# Reading swaps in a minibinder for FAD synthase

The starting design is a 73-residue helical minibinder that sits against helices and loops of its target, FAD synthase.

Target sequence: MTRVMASGVFDIIHPGHISYLSQAKSYGDELVVVVASDDTVRREKHEPITPDYMRAKIVEALKPVDRAIIGHSTGSIFDVVREIGPDVIVLGFDQHFDEGKLKKDLKDNGLGDIRVVRATETADDLNATRRIVEKIRRMGGTS

Starting design: SEREEKQAAILFNQAAILAEYTKPEKEDLLIELIEEFYELIKNNEKLAEKYGFDSGITEEELKEMFLKVVRSN

Modelled complex:
């Protein structure tokens, strides 16, 4: 069994999030998603629109996601990685940090066997959302 | 109010995403979002009209629109 870890804020889900999570799922059998806590989001100087428990609940309902957890508000990111025990960590296309440094830090923390990959960007979030909304409205008209 | 308009937009968007991408066994979450959205529009004709709904739409009719999308996938 291959366990994959993905992470993010996931405040107001859009098709780009779905693309990221679907790519992450493609690397293994079980996708565990770490949803940033409200405290983490605030520490990054943003105010969450949706509470972390709801963001995690929505993420866990999505087809590619097997489990969602709320990340730790304090402490090391590697504590969460140890709890999950992933074989693969999939980074979002827009997550700005050095993959080489992450791999080194993982190794230095006894986690060097974890594979690190980065998801690719897929465009067209606005058109995808519009098509979904139009699909819903058609269901009202065809009933 | 501006607060209700923002909340309605959030609930509608998230319900739309869940309708398209939710697991079949997680329909209850979608239903919860639709119920909250309905509470905002049921007595607010202008807000209902903004989303293309007749102010007389029932909660059941609204749920069926979204659930048909779930079931079409």
């Amino acid at each position: 069994m291959t366990r994959v870890m993905a992470s993010g804020v996931f405040d107001i889900i859009h098709p780009g999030h779905i693309s990221y999570l679907s790519q992450a799922k493609s690397y293994g059998d079980e996708l565990v998603v770490v949803v940033a806590s409200d405290d983490t989001v605030r520490r990054e100087k943003h105010e969450p629109i949706t509470p972390d428990y709801m963001r995690a609940k929505i993420v866990e309902a999505l087809k590619p996601v097997d489990r969602a957890i709320i990340g730790h508000s304090t402490g090391s990111i590697f504590d969460v990685v140890r709890e999950i025990g992933p074989d693969v960590i999939v980074l979002g296309f827009d997550q700005h940090f050095d993959e080489g440094k992450l791999k080194k830090d993982l190794k230095d923390n006894g986690l060097g066997d974890i594979r690190v990959v980065r998801a690719t960007e897929t465009a067209d979030d606005l058109n995808a959302t519009r098509r979904i909304v139009e699909k819903i409205r058609r269901m009202g008209g065809t009933s | 109010s501006e607060r209700e308009e923002k909340q309605a937009a959030i609930l509608f968007n998230q319900a739309a995403i869940l309708a398209e991408y939710t697991k079949p066994e997680k329909e209850d979450l979608l239903i919860e979002l639709i119920e909250e959205f309905y509470e905002l529009i049921k007595n607010n004709e202008k807000l209902a009209e903004k989303y293309g709904f007749d102010s007389g739409i029932t909660e059941e009719e609204l749920k069926e629109m979204f659930l048909k999308v779930v079931r079409s996938n």

The binder's first helix lies across target Ile13 and Ile132, and the following loop hydrogen-bonds to the target backbone around Ala61. Helix 2 meets target Lys57, helix 3 reaches Arg137, and helix 4 covers Ile136 and Met139.

All structures and binding outcomes here are computed predictions, not measurements. Each variant is made from, and compared with, the best design so far, called the incumbent.

## 1. M65F

Is M65F predicted to bind more poorly than the incumbent?

Prediction: Yes, far more poorly. In helix 4, phenylalanine keeps methionine's contacts with target Ile136, Met139 and Gly140, while binder Ile17 loses target His14. The rigid ring may shift how the binder sits.

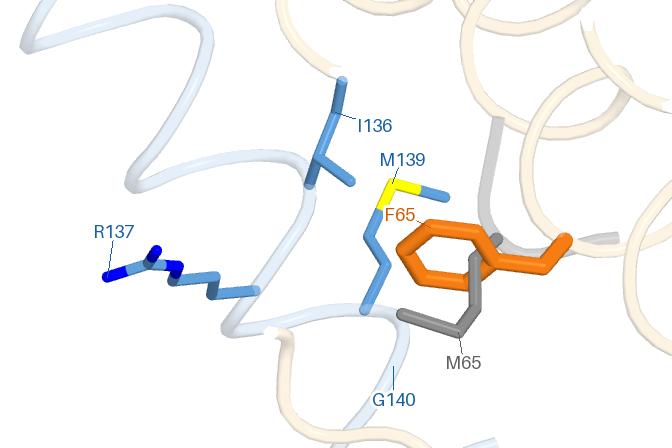
M65F beside target Ile136, Arg137, Met139 and Gly140, with the old side chain gray, the new orange and target residues blue. These views use one predicted model apiece and draw its polar contacts as dashes; only those that persist from model to model count as bonds in the text.

## 2. E2K/Y51H/K68N

Would ordering E2K/Y51H/K68N give me a better predicted binder?

Prediction: Yes, and it becomes the incumbent. Binder position 2 still has no steady contact, and His51 keeps the backbone hydrogen bond to target Arg137. Binder Asn68 retains target Met139 but loses the bond to Ser143, while binder Met65 gains target Arg137. No swap can be credited alone.

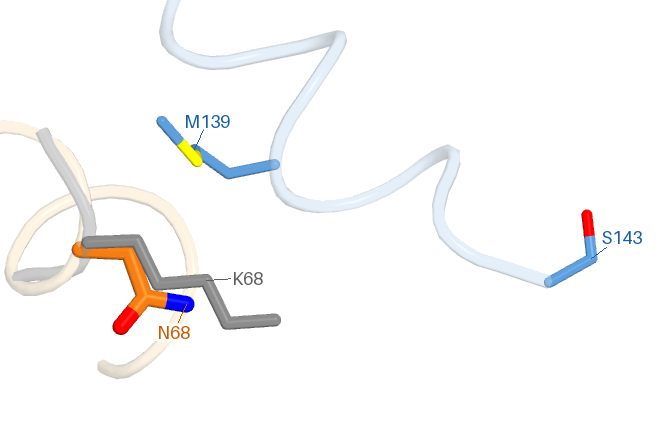
K68N beside target Met139 and Ser143.

## 3. I17Q/S72R

Could you check whether I17Q/S72R makes a stronger modelled partner?

Prediction: No, a weaker one. In helix 1, Gln17 trades packing against target Ile13, His14 and Pro15 for a hydrogen bond to Thr129. Binder Arg72 settles against target Met139. The lost packing may outweigh both gains.

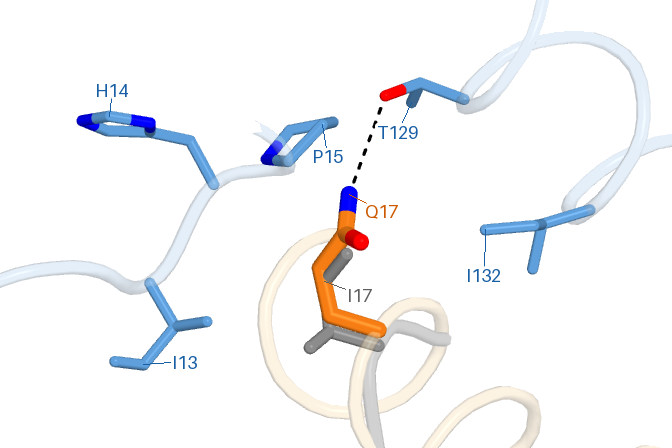
I17Q beside target Ile13, His14, Pro15 and Thr129.

## 4. L18V/H51R/M65R

Is L18V/H51R/M65R computed as affinity-enhancing, affinity-reducing or neutral?

Prediction: Strongly affinity-reducing. Binder position 18 stays marginal and position 51 keeps its backbone bond. Binder Arg65 retains only target Gly140, losing Ile136, Arg137 and Met139, and binder Val69 also loses Met139. A charge probably suits this largely nonpolar patch poorly.

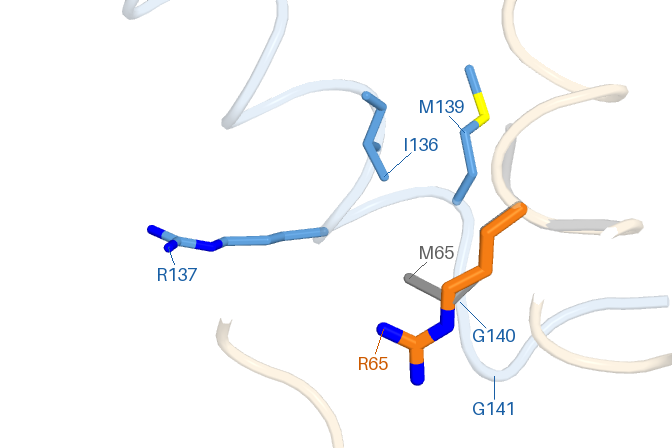
M65R beside target Ile136, Arg137, Met139 and Gly140.

## 5. L29I/N68A

Is L29I/N68A a poorer predicted binder than the incumbent?

Prediction: Yes, a poorer one. In helix 2, Ile29 keeps target Lys57 but exchanges Ile58 for Ala61, while binder Ala68 still meets target Met139. Losing Ile58 may matter, though the swaps are not separated.

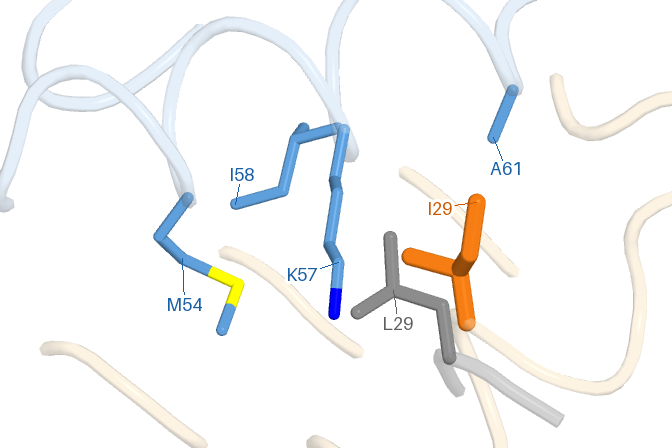
L29I beside target Met54, Lys57, Ile58 and Ala61.

## 6. I10L

Should I expect a better binder from ordering I10L?

Prediction: No, a worse one. Either side chain in helix 1 rests on target Ile12, so the contacts leave the drop unexplained.

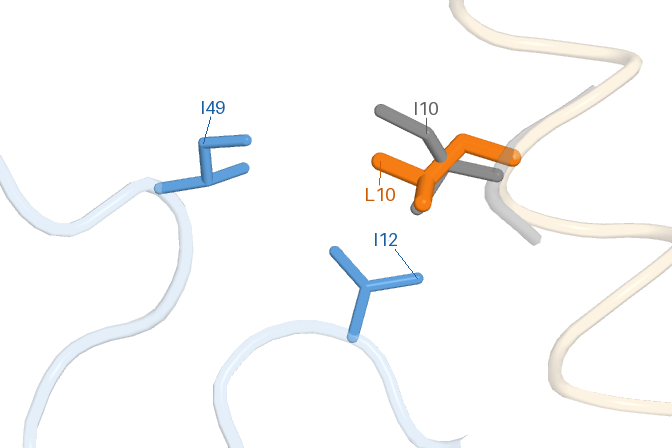
I10L beside target Ile12 and Ile49.

## 7. I17L/N68M

Does I17L/N68M give the target a stronger predicted partner?

Prediction: No, a weaker one. Binder Leu17 keeps target Ile13, His14 and Pro15, and binder Met68 keeps target Met139. With the same neighbours throughout, side-chain shape is only a possible cause.

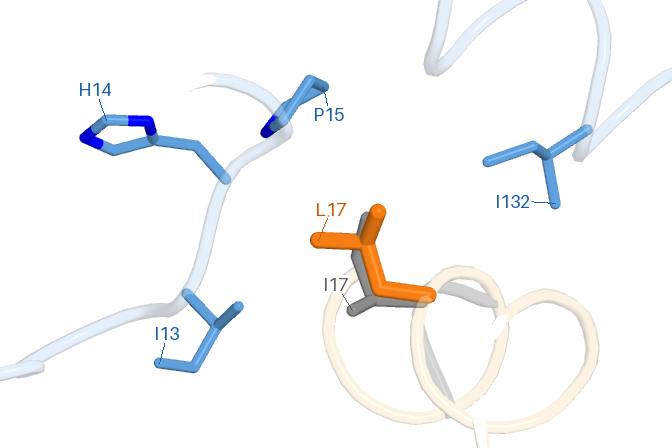
I17L beside target Ile13, His14, Pro15 and Ile132.

## 8. H51E

Does H51E enhance, reduce or preserve predicted affinity?

Prediction: It reduces it. The backbone bond from helix 3 to target Arg137 survives, but glutamate forms no salt bridge with that arginine. Binder Met65 also loses touch with it, which may contribute.

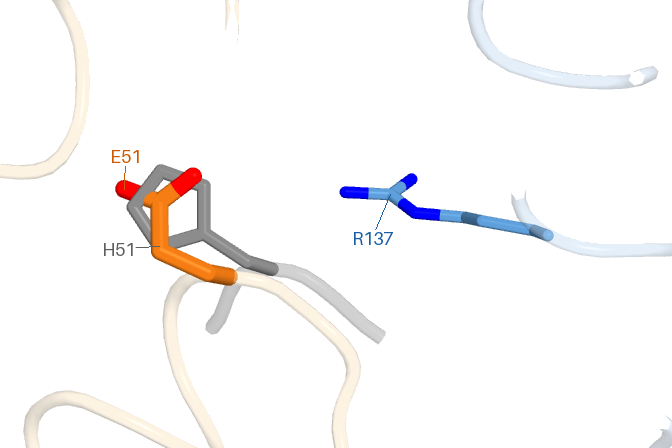
H51E beside target Arg137.

## 9. E20Q

Is E20Q expected to bind more poorly than the incumbent?

Prediction: No, about equally, and the incumbent stays. In helix 1, Gln20 keeps target Ile132 and replaces the salt bridge to Lys135 with a hydrogen bond. Binder Ser72 also bonds to that lysine, so the charge seems dispensable.

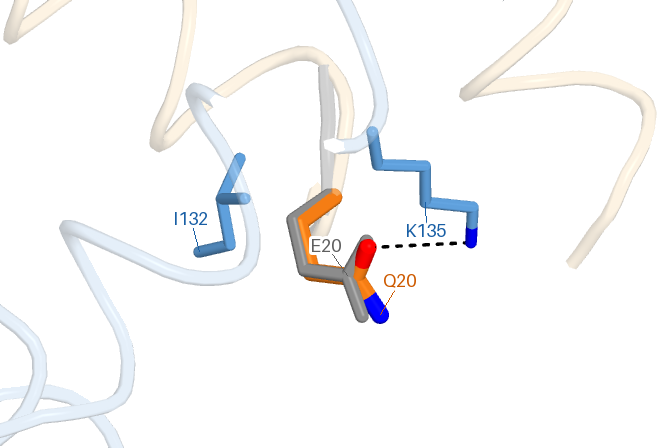
E20Q beside target Ile132 and Lys135.

## 10. Y21T

Would ordering Y21T get me a better modelled binder?

Prediction: No, a far worse one. At the end of helix 1, threonine keeps target Ile18 and the backbone bond to Lys63 but loses Ile132. Binder Ile17 gains target Ile18, which apparently cannot replace the ring's reach across both isoleucines.

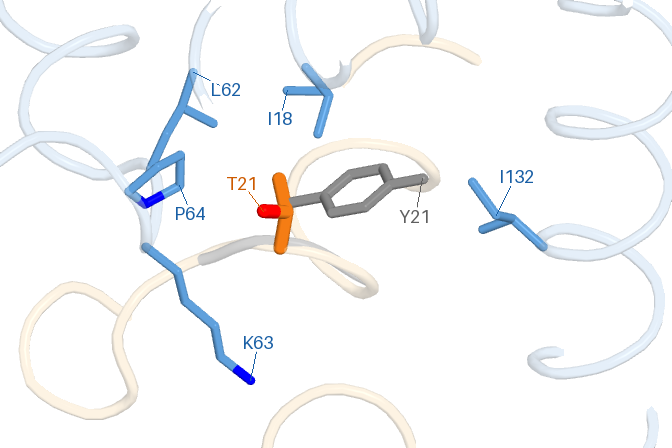
Y21T beside target Ile18, Lys63 and Ile132.

## 11. Q14W/L29R/N68L

Can you check whether Q14W/L29R/N68L is a stronger predicted partner?

Prediction: No, a much weaker one. Binder Trp14 gains target Thr50 and Ile58 but loses its packing and hydrogen bond with Ile13. Binder Arg29 leaves target Ile58 and puts positive charge near Lys57, while binder Leu68 keeps target Met139. Elsewhere, binder Leu33 gains target Ile58 and binder Ile10 loses target Ile12. Repulsion and the bulky ring are both plausible causes.

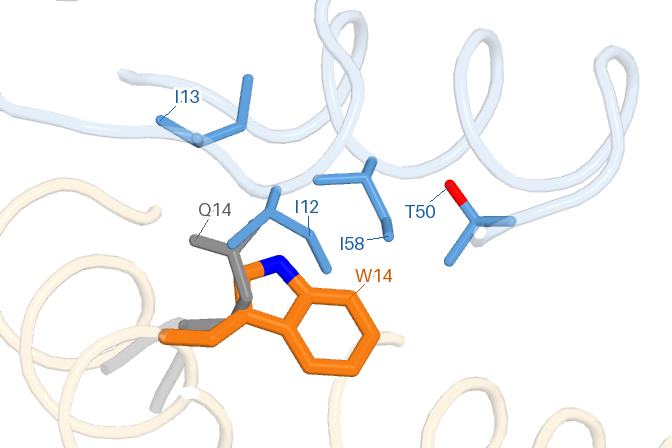
Q14W beside target Ile12, Ile13, Thr50 and Ile58.

## 12. F66Y

Is F66Y modelled as affinity-enhancing, affinity-reducing or neutral?

Prediction: Affinity-reducing. The helix 4 ring still lies on target Ile136, but binder Met65 loses target Met139. The added hydroxyl may disturb nearby packing.

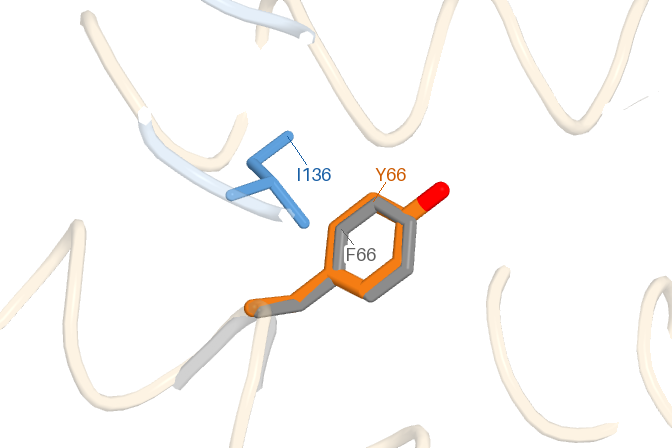
F66Y beside target Ile136.

## 13. T22S/N44D

Is T22S/N44D a poorer computed binder than the incumbent?

Prediction: No, a better one, and both loop swaps carry forward. Binder Ser22 rests against target Ala61 where threonine hydrogen-bonds to its backbone. Binder position 44 has no steady contact either way. These contacts do not explain the gain.

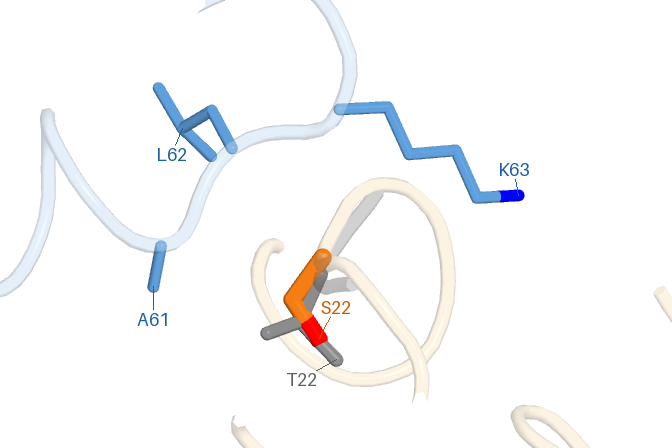
T22S beside target Ala61, Leu62 and Lys63.

## 14. I10M/I17V/E32G

Would ordering I10M/I17V/E32G improve predicted binding?

Prediction: No, it worsens it. Binder Met10 adds target Ile49, and binder Val17 exchanges target Pro15 for Ile18. Binder Gly32 gives up the salt bridge to target Lys57, and binder Ser22 loses target Ala61. Glycine may also loosen helix 2, but no cause is isolated.

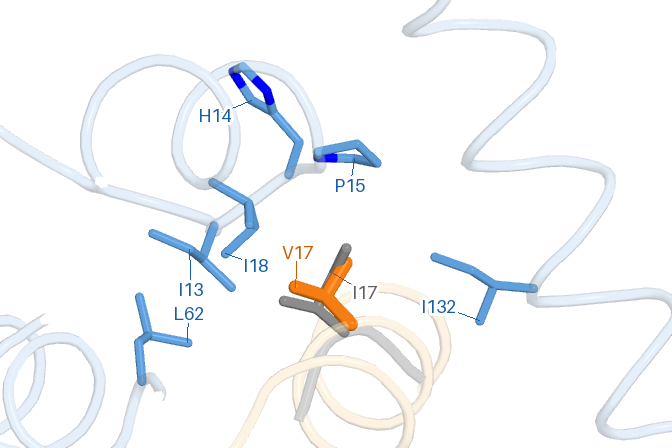
I17V beside target Ile13, His14, Pro15 and Ile18.

## 15. K23M/G52V

Could you see whether K23M/G52V offers a stronger computed partner?

Prediction: No, a far weaker one. In the binder's loop, Met23 keeps target Lys63 and the backbone bond to Ala61. It loses hydrogen bonds to the backbone of target Glu60 and Val65, plus packing against Ala61 and Leu62. Binder Val52 makes no steady contact, though binder Phe12 gains target Ile136 and, along with binder Phe53, target Arg137. Losing lysine's amino group is a likely contributor.

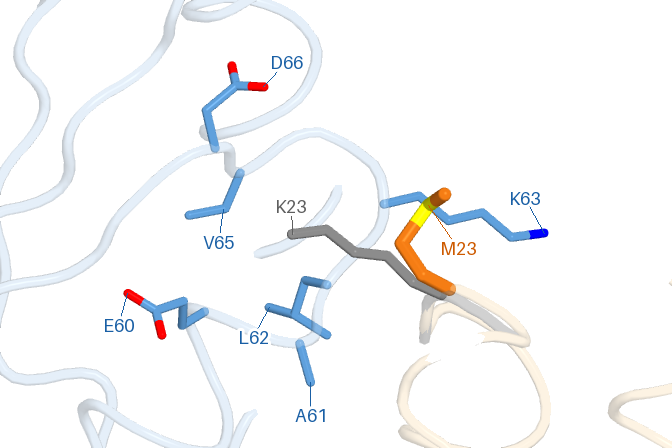
K23M beside target Glu60, Ala61, Lys63 and Val65.

## 16. K26D

Is K26D predicted to be affinity-enhancing, affinity-reducing or neutral?

Prediction: Affinity-reducing. The shorter loop residue now only grazes target Ala61, which binder Ser22 loses, and binder Gln14 stops packing against target Ile13. Nearby target Glu60 may repel the aspartate.

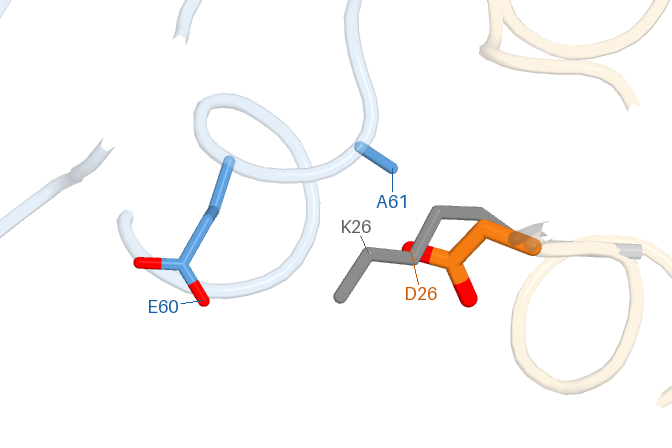
K26D beside target Glu60 and Ala61.

## 17. A16V

Is A16V a poorer modelled binder than the incumbent?

Prediction: No, a better one, and it becomes the incumbent. Where alanine in helix 1 hardly reaches the target, valine fits against its Ile132, Val133 and Ile136, probably filling a hydrophobic gap. Binder Asn13 takes over from Gln14 in bonding to the backbone of target Ile13. Binder Ile10 and Gln14 leave target Ile12, and Gln14 gains target Ile58.

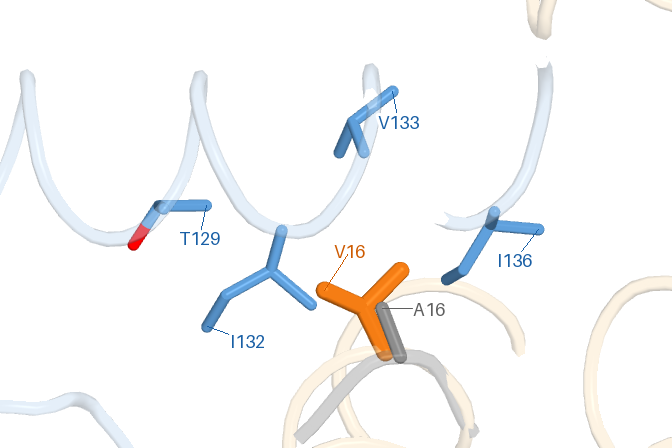
A16V beside target Thr129, Ile132, Val133 and Ile136.

## 18. V69L

Would ordering V69L give me a better predicted binder?

Prediction: No, an equivalent one, so valine stays. In helix 4, leucine meets the same target Lys135, Ile136 and Met139, suggesting that its extra carbon adds little.

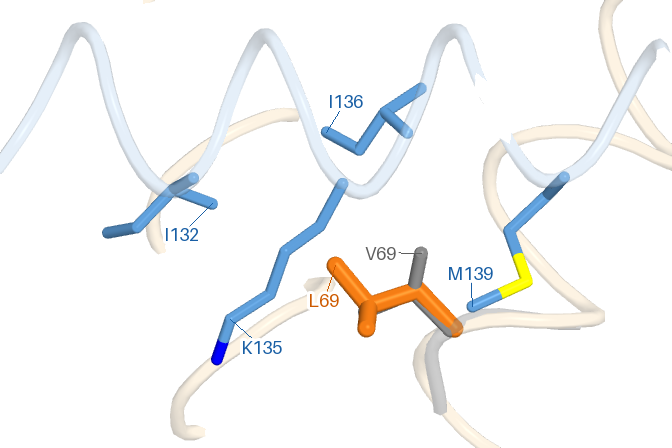
V69L beside target Ile132, Lys135, Ile136 and Met139.

## 19. L29V

Can you check whether L29V makes a stronger modelled partner?

Prediction: No, an equivalent one, so leucine stays. Binder Val29 keeps target Lys57 and Ile58 and adds Ala61. In helix 1, Ile10 and Gln14 return to target Ile12, leaving Ile49 and Ile58 respectively, and binder Gln14 reclaims the bond to target Ile13 from binder Asn13. These exchanges appear to balance.

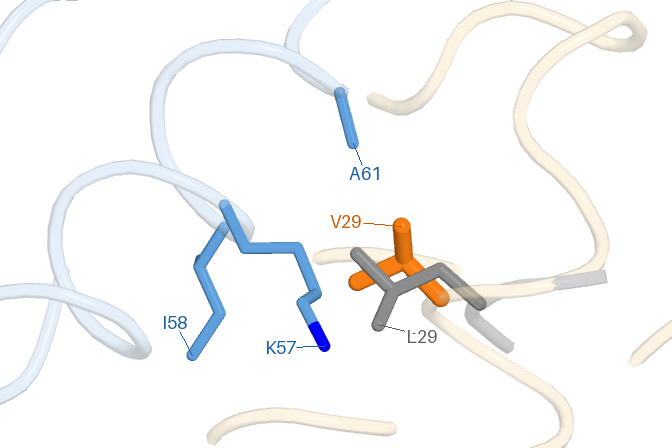
L29V beside target Lys57, Ile58 and Ala61.

## What does this target want from a binder?

The overall best design carries E2K/A16V/T22S/N44D/Y51H/K68N. It is predicted to bind far better than the start, and its interface is modelled with confidence.

Final design: SKREEKQAAILFNQAVILAEYSKPEKEDLLIELIEEFYELIKNDEKLAEKHGFDSGITEEELKEMFLNVVRSN

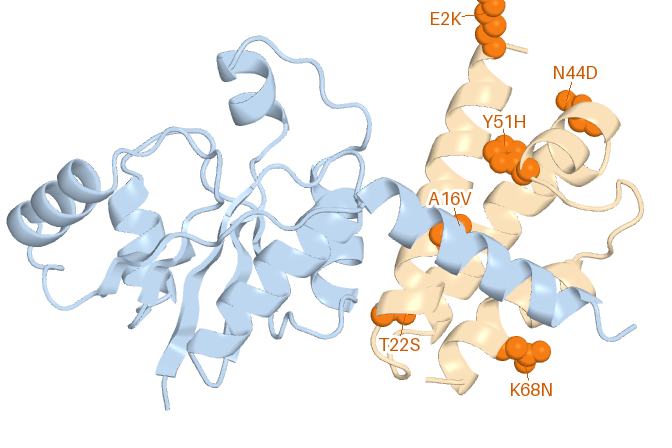
The final complex, with the target pale blue, the binder pale orange and side chains that differ from the start as orange spheres.

The predictions favor closely fitted hydrophobic side chains along the target helix from Ile132 to Met139. On the binder, that means valine at 16 (the only gain isolated to one swap), tyrosine's ring at 21, methionine at 65, phenylalanine at 66, and valine or leucine at 69. They also favor keeping isoleucine at binder positions 10 and 17, and leucine or valine at 29 against target Ile58.

Among polar contacts, they favor binder Lys23 bonding to the target backbone, Lys26 pairing with target Glu60, and Glu32 pairing with target Lys57. Binder position 20 accepts glutamate or glutamine. The evidence for positions 17, 23 and 32 comes only from combined swaps.

On the binder, the predictions argue against phenylalanine at 65, tyrosine at 66, threonine at 21, aspartate at 26 and glutamate at 51. Less directly, they discourage arginine at 29 or 65 and tryptophan at 14.